The target is a PqqD family protein from Nocardia.

Target sequence: MNTPSPTMPTAAAASVTRTGDMWTLVPSTADGEVLVVNHTGHQIFQHCDGRHSASDIAHELAEMTGVSADDVIEDVTRFVHRLAAAGLVAR

Starting nanobody, numbered sequentially along the chain: QVQLQESGGGLVQPGGSLRLSCAASGSFFSLNTMGWYRQAPGKQREPVAISYPDGSTEYAEPVKGRFTISRDNAQNKVYLQMNSLKPEDTAVYYCWLKSFFTSEESWGQGTQVTVSS

All structures and effects on binding described here are computational predictions, not measurements.

## Mutant 1: F29Y/F100G

Q: Binder F29, in CDR1, rests against target D75, R78 and F79. Binder F100, in CDR3, touches target T40 and hydrogen-bonds through its backbone to N38. Would F29Y/F100G be predicted to help or hurt the interaction?

A: Help, and both changes are carried forward. Y29 keeps the same partners, while G100 gives up T40 but retains the backbone bond. Binder S30, L31 and T102 gain contacts with target D71, T65 and F79 respectively, though some others are lost. Glycine may let the loop settle better, but this pair cannot separate the two effects.

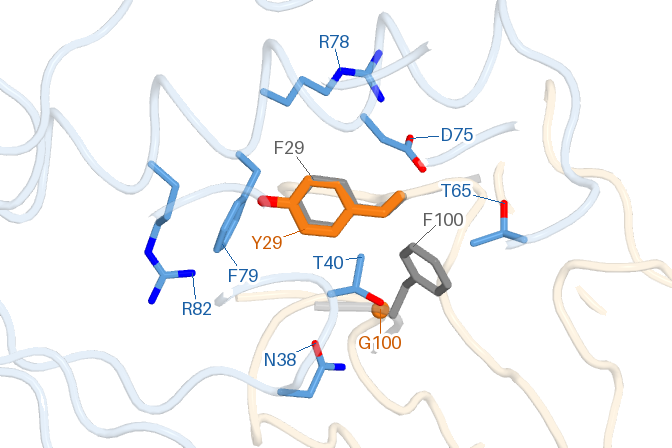
F29Y/F100G near target N38, T40, D75, R78 and F79, with old side chains gray, new ones orange and target residues blue. Throughout, dashed lines are the polar contacts of just the one model drawn; the discussion ignores those that don't recur across predictions.

## Mutant 2: F28W/Y29W

Q: The backbone of binder F28 bonds to target R78, and Y29 lies against target D75, R78 and F79. Suppose F28W/Y29W were introduced. What would happen to predicted binding?

A: It would weaken. Both tryptophans only graze the target, and binder E104 loses its salt bridge to target R82. The two large rings may fit poorly against this helix.

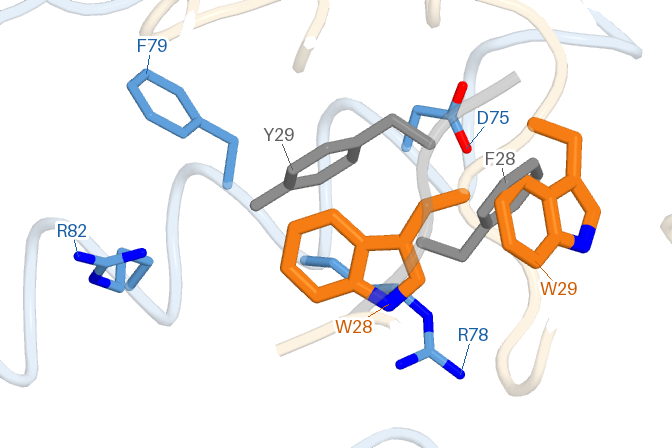
F28W/Y29W beside target D75, R78, F79 and R82.

## Mutant 3: Y29F

Q: Binder Y29 contacts target D75, R78 and F79. Would Y29F be considered an affinity-maturing change?

A: No, it erodes predicted affinity. Phenylalanine keeps D75 and R78 but loses F79. Only the hydroxyl is removed, so it may help seat the ring on this partly charged surface, although no hydrogen bond from it is evident.

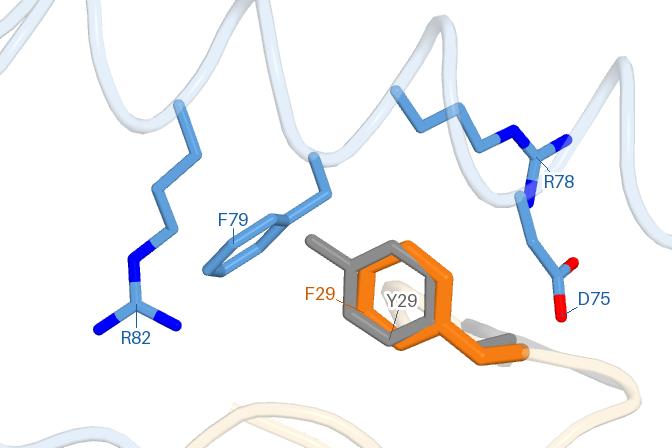
Y29F beside target D75, R78, F79 and R82.

## Mutant 4: Y29Q

Q: Does Y29Q, replacing the binder ring that meets target D75, R78 and F79, reduce predicted binding?

A: Yes, it reduces it. Glutamine retains only D75, though binder S30 gains a hydrogen bond to the backbone of target D71. Polarity alone apparently cannot replace a broad aromatic face.

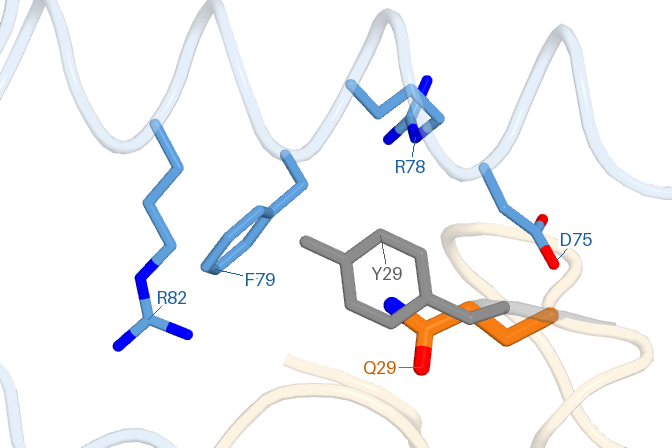
Y29Q with target D75, R78, F79 and R82.

## Mutant 5: G100K

Q: Binder G100 engages target N38 through a backbone hydrogen bond. Would G100K be expected to help or hurt?

A: Hurt, by a large margin. The binder can no longer be placed reliably, so its contacts are uncertain. A long, charged side chain may disturb the shape of CDR3.

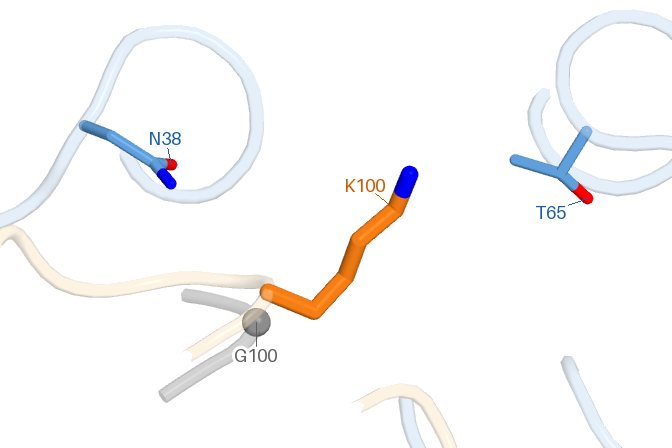
G100K near target N38 and T65.

## Mutant 6: F101P

Q: Binder F101 nestles among target T40, G41, I44, D75 and F79, and bonds backbone to backbone with N38. Suppose F101P were introduced. What would happen to modelled binding?

A: It would weaken sharply. Proline keeps the backbone bond but touches only F79. Its small ring probably cannot fill the largely hydrophobic space between the target's helices.

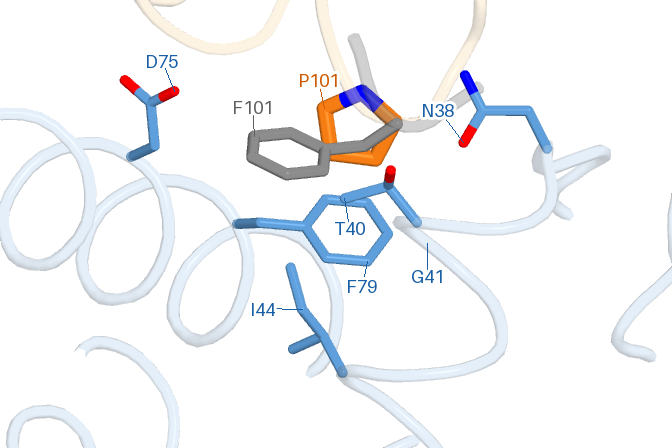
F101P among target N38, T40, G41, I44, D75 and F79.

## Mutant 7: G100Q

Q: Binder G100 offers only its backbone to target N38. Would G100Q be expected to mature affinity?

A: No, predicted affinity falls steeply. The N38 bond survives, but binder T102 leaves target F79, and binder S103 trades its backbone pairing with target V36 for a bond to N38. Even an uncharged side chain seems to displace the loop.

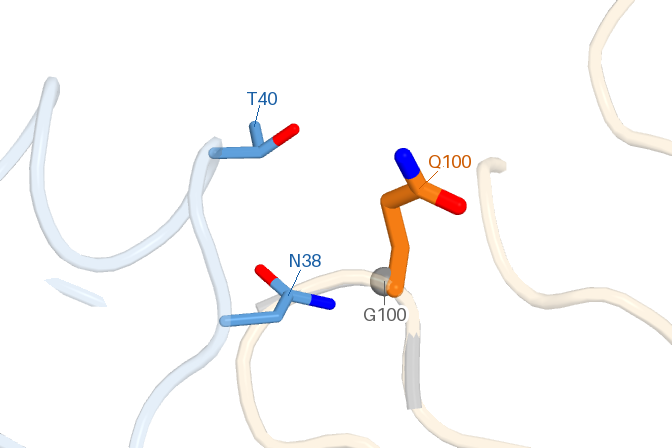
G100Q near target N38 and T40.

## Mutant 8: F28L/F101H

Q: Binder F28 makes a backbone bond to target R78, while F101 sits among target T40, G41, I44, D75 and F79. Does F28L/F101H reduce predicted binding?

A: Yes, greatly. L28 loses the bond, H101 loses T40 and G41, and binder S103 separates from target V36. A smaller, more polar ring plausibly suits the pocket less well, but either change could be responsible.

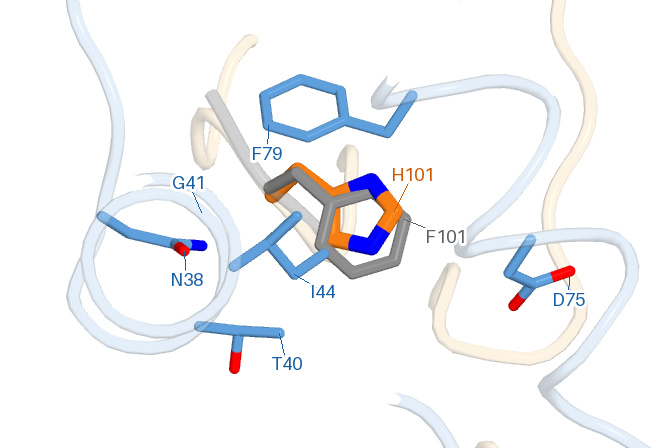
The F101H change among target N38, T40, G41, I44, D75 and F79.

## Mutant 9: P53L

Q: Binder P53, in CDR2, just brushes target V67. Would P53L help or hurt the modelled interaction?

A: Hurt, severely. Leucine reaches target T65, but binder L31 loses that same partner and T102 loses target F79. The added bulk may shift the binder, or proline's rigidity may be needed to shape the loop.

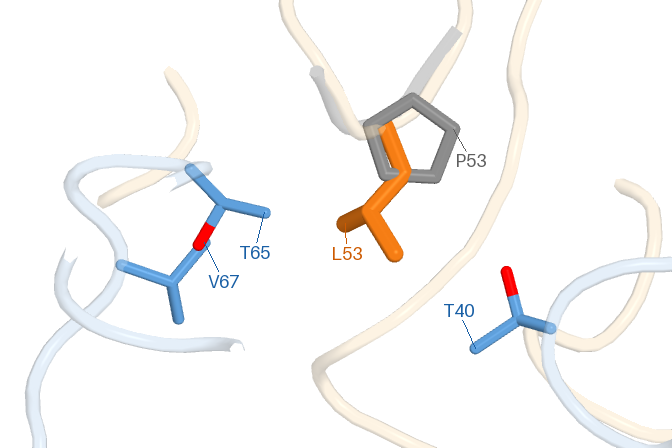
P53L near target T40, T65 and V67, with the old binder laid onto the new pose.

## Mutant 10: F101G

Q: The ring of binder F101 contacts target T40, G41, I44, D75 and F79. Suppose F101G were introduced. What would happen to predicted binding?

A: It would drop drastically, and no dependable arrangement of the complex emerges. Together with the proline result, this suggests that the ring anchors the interface.

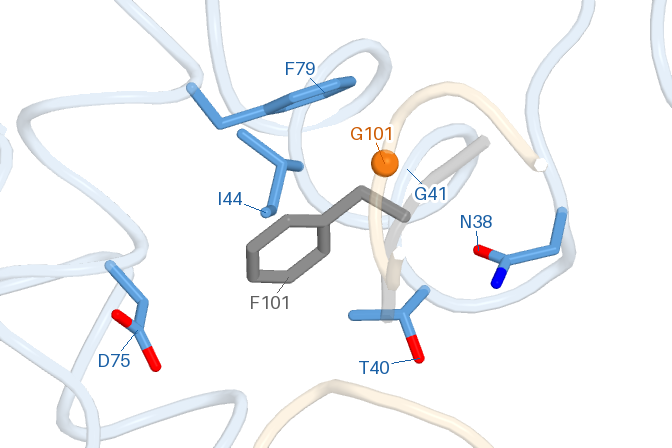
F101G with target N38, T40, G41, I44, D75 and F79.

## Mutant 11: Y29W

Q: Binder Y29 lies across target D75, R78 and F79. Would Y29W on its own count as an affinity-maturing change?

A: No, it lowers predicted affinity. Tryptophan touches only D75, and binder T102 loses target F79. New hydrogen bonds from binder S30 to target D71 and D75 do not compensate, so the ring's shape probably matters more than its size.

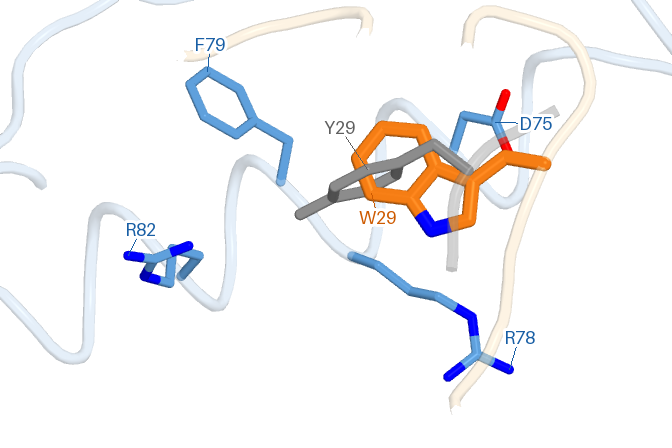
Y29W beside target D75, R78, F79 and R82.

## Mutant 12: G100L

Q: Does G100L, at the binder position whose backbone bonds to target N38, reduce predicted binding?

A: Yes, substantially. Leucine keeps the bond and adds contact with target D75, yet binder T102 loses target F79. Charged, polar and hydrophobic replacements have all fared poorly, suggesting a need for glycine's small size or flexibility.

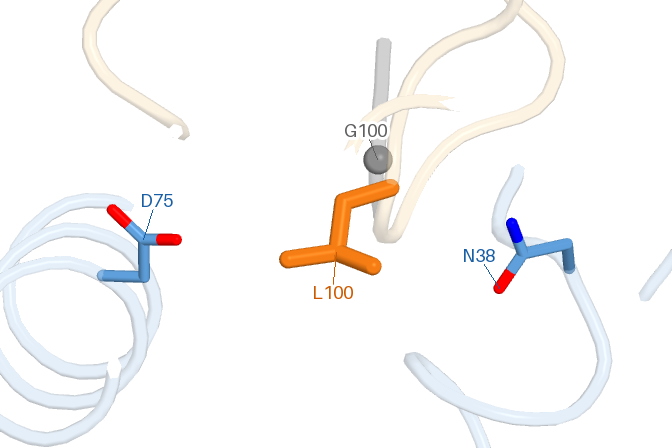
G100L near target N38 and D75.

## Mutant 13: E104R

Q: Binder E104, in CDR3, forms a salt bridge with target R82. Would E104R be predicted to help or hurt?

A: Hurt. Arginine finds no lasting partner, and binder T102 loses target F79. Reversing the charge removes an attraction and probably introduces repulsion from R82.

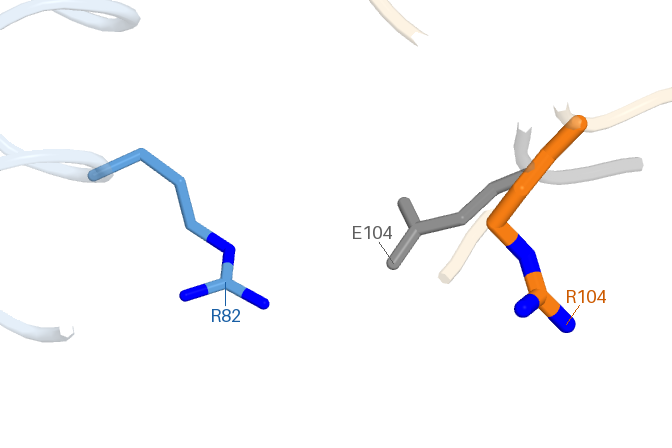
E104R near target R82.

## Mutant 14: K98F/G100T

Q: In CDR3, binder K98 has no consistent target contact, while the G100 backbone bonds to target N38. Suppose K98F/G100T were introduced. What would happen to modelled binding?

A: It would weaken considerably. F98 finds no steady partner either. T100 keeps the N38 bond, but binder F28 and S103 lose their backbone bonds to target R78 and V36. This fits a preference for glycine, though K98F may also contribute.

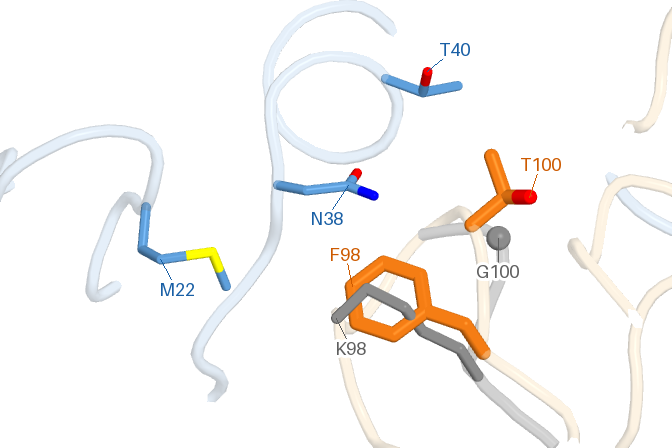
K98F/G100T near target M22, N38 and T40.

## Mutant 15: D54N

Q: Binder D54, in CDR2, only skims target T65 and V67. Would D54N be considered an affinity-maturing change?

A: Yes, it raises predicted affinity, and this mutant becomes the best design so far. Asparagine makes similarly faint contacts, which do not explain the gain. Removing a negative charge may suit this uncharged patch, which lies near acidic target residues.

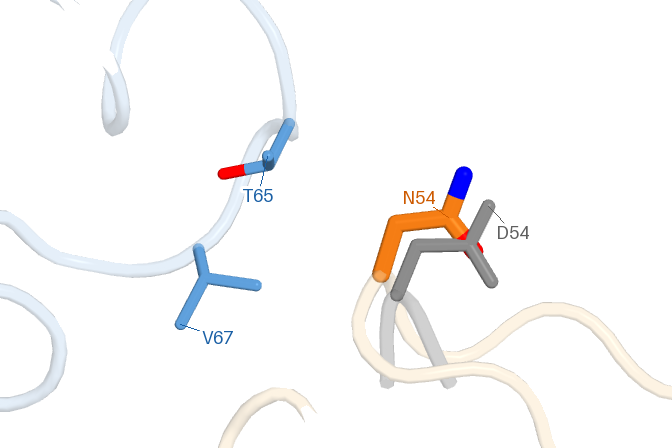
D54N near target T65 and V67.

## Mutant 16: Y29W

Q: With N54 in place, binder Y29 still meets target D75, R78 and F79. Does Y29W reduce predicted binding in this background?

A: Yes, it does. Tryptophan reaches D75 and F79 but misses R78, although binder L31 gains contact with target V72. Tyrosine again appears to fit this helix better.

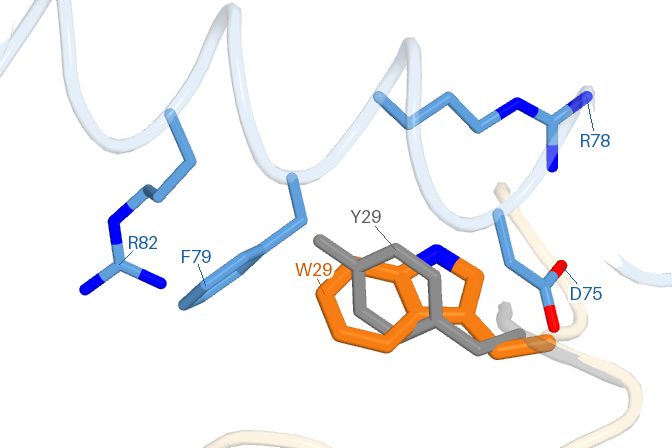
Y29W in the N54 background, beside target D75, R78, F79 and R82.

## Mutant 17: L31F

Q: Binder L31, in CDR1, leans on target T65 and V67, and its backbone bonds to D75. Would L31F be expected to help or hurt?

A: Neither, really, so leucine stays. Phenylalanine keeps those interactions and adds target T40, while binder F101 loses target G41. The site seems to accept either hydrophobic side chain.

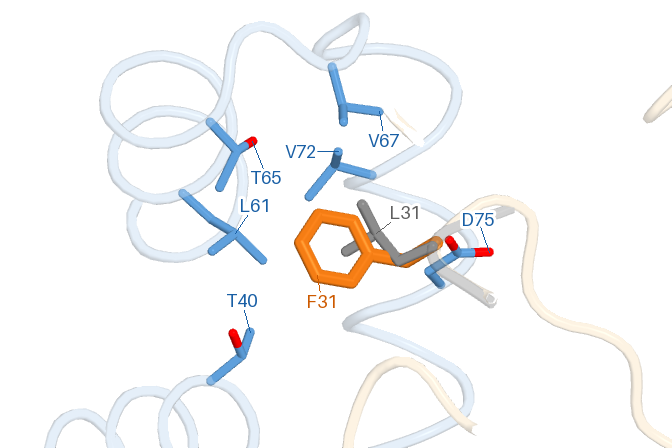
L31F among target T40, L61, T65, V67, V72 and D75.

## Mutant 18: S30I

Q: Binder S30, in CDR1, touches target D71 and makes a backbone bond to D75. Suppose S30I were introduced. What would happen to predicted binding?

A: It would improve, making this the best design so far. Isoleucine preserves both interactions, and binder L31 gains target V72. The branched side chain may steady CDR1 against the helix.

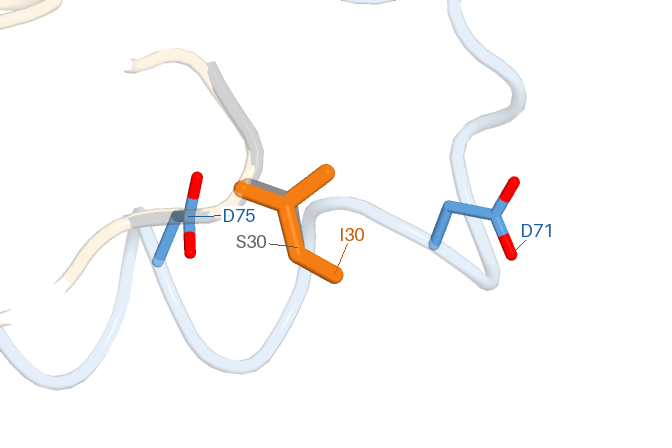
S30I beside target D71 and D75.

## Mutant 19: L31S/N54D

Q: Binder L31 now contacts target T65, V67 and V72, with a backbone bond to D75. Binder N54 lightly brushes target T65, G66 and V67. Would L31S/N54D be expected to mature affinity?

A: No, predicted affinity falls sharply. Serine adds a hydrogen bond to D75 but loses leucine's packing, D54 only grazes V67, and several CDR3 contacts disappear. Lost hydrophobic contact and the restored negative charge probably both contribute.

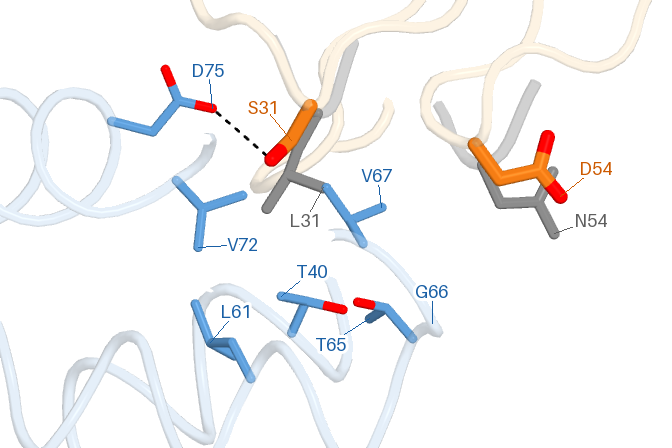
L31S/N54D near target T40, L61, T65, G66, V67, V72 and D75.

## The overall best design

Mutant 18 is the best overall. It carries F29Y/S30I/D54N/F100G and is predicted to bind far better than the starting nanobody, with a confidently modelled interface.

Final sequence: QVQLQESGGGLVQPGGSLRLSCAASGSFYILNTMGWYRQAPGKQREPVAISYPNGSTEYAEPVKGRFTISRDNAQNKVYLQMNSLKPEDTAVYYCWLKSGFTSEESWGQGTQVTVSS

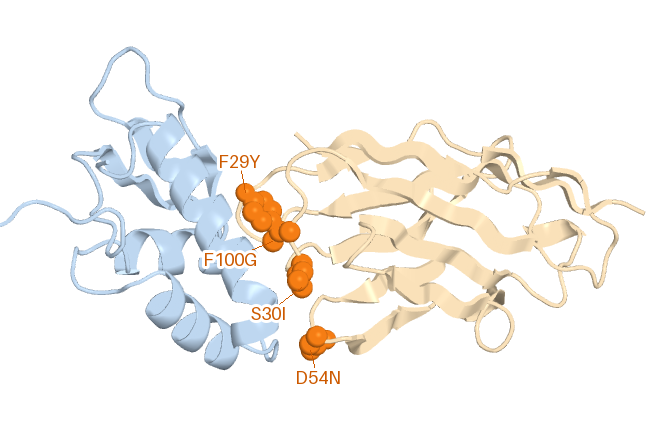
The final complex, with the target pale blue, the binder pale orange and side chains that differ from the start as orange spheres.

## What this target wants from a binder

In CDR3, the predictions favor phenylalanine at binder position 101, filling the space among target T40, G41, I44, D75 and F79. They favor glycine at 100, whose backbone bonds to target N38, and an acidic side chain at 104 opposite target R82. Weaker mutants often lose the contact of binder T102 with target F79, or the backbone pairing of binder S103 with target V36.

In CDR1, the predictions favor tyrosine at 29 against target D75, R78 and F79, isoleucine over serine at 30, and leucine or phenylalanine at 31 against target T65 and V67. Backbone bonds from binder 28, 30 and 31 hold this loop to target R78 and D75. In CDR2, they favor proline over leucine at 53 and asparagine over aspartate at 54.

The predictions argue against adding a side chain at binder 100, shrinking 101, reversing the charge at 104, or exchanging Y29 for tryptophan, phenylalanine or glutamine. An extra contact or hydrogen bond brings no reliable predicted gain when it comes at the cost of existing packing.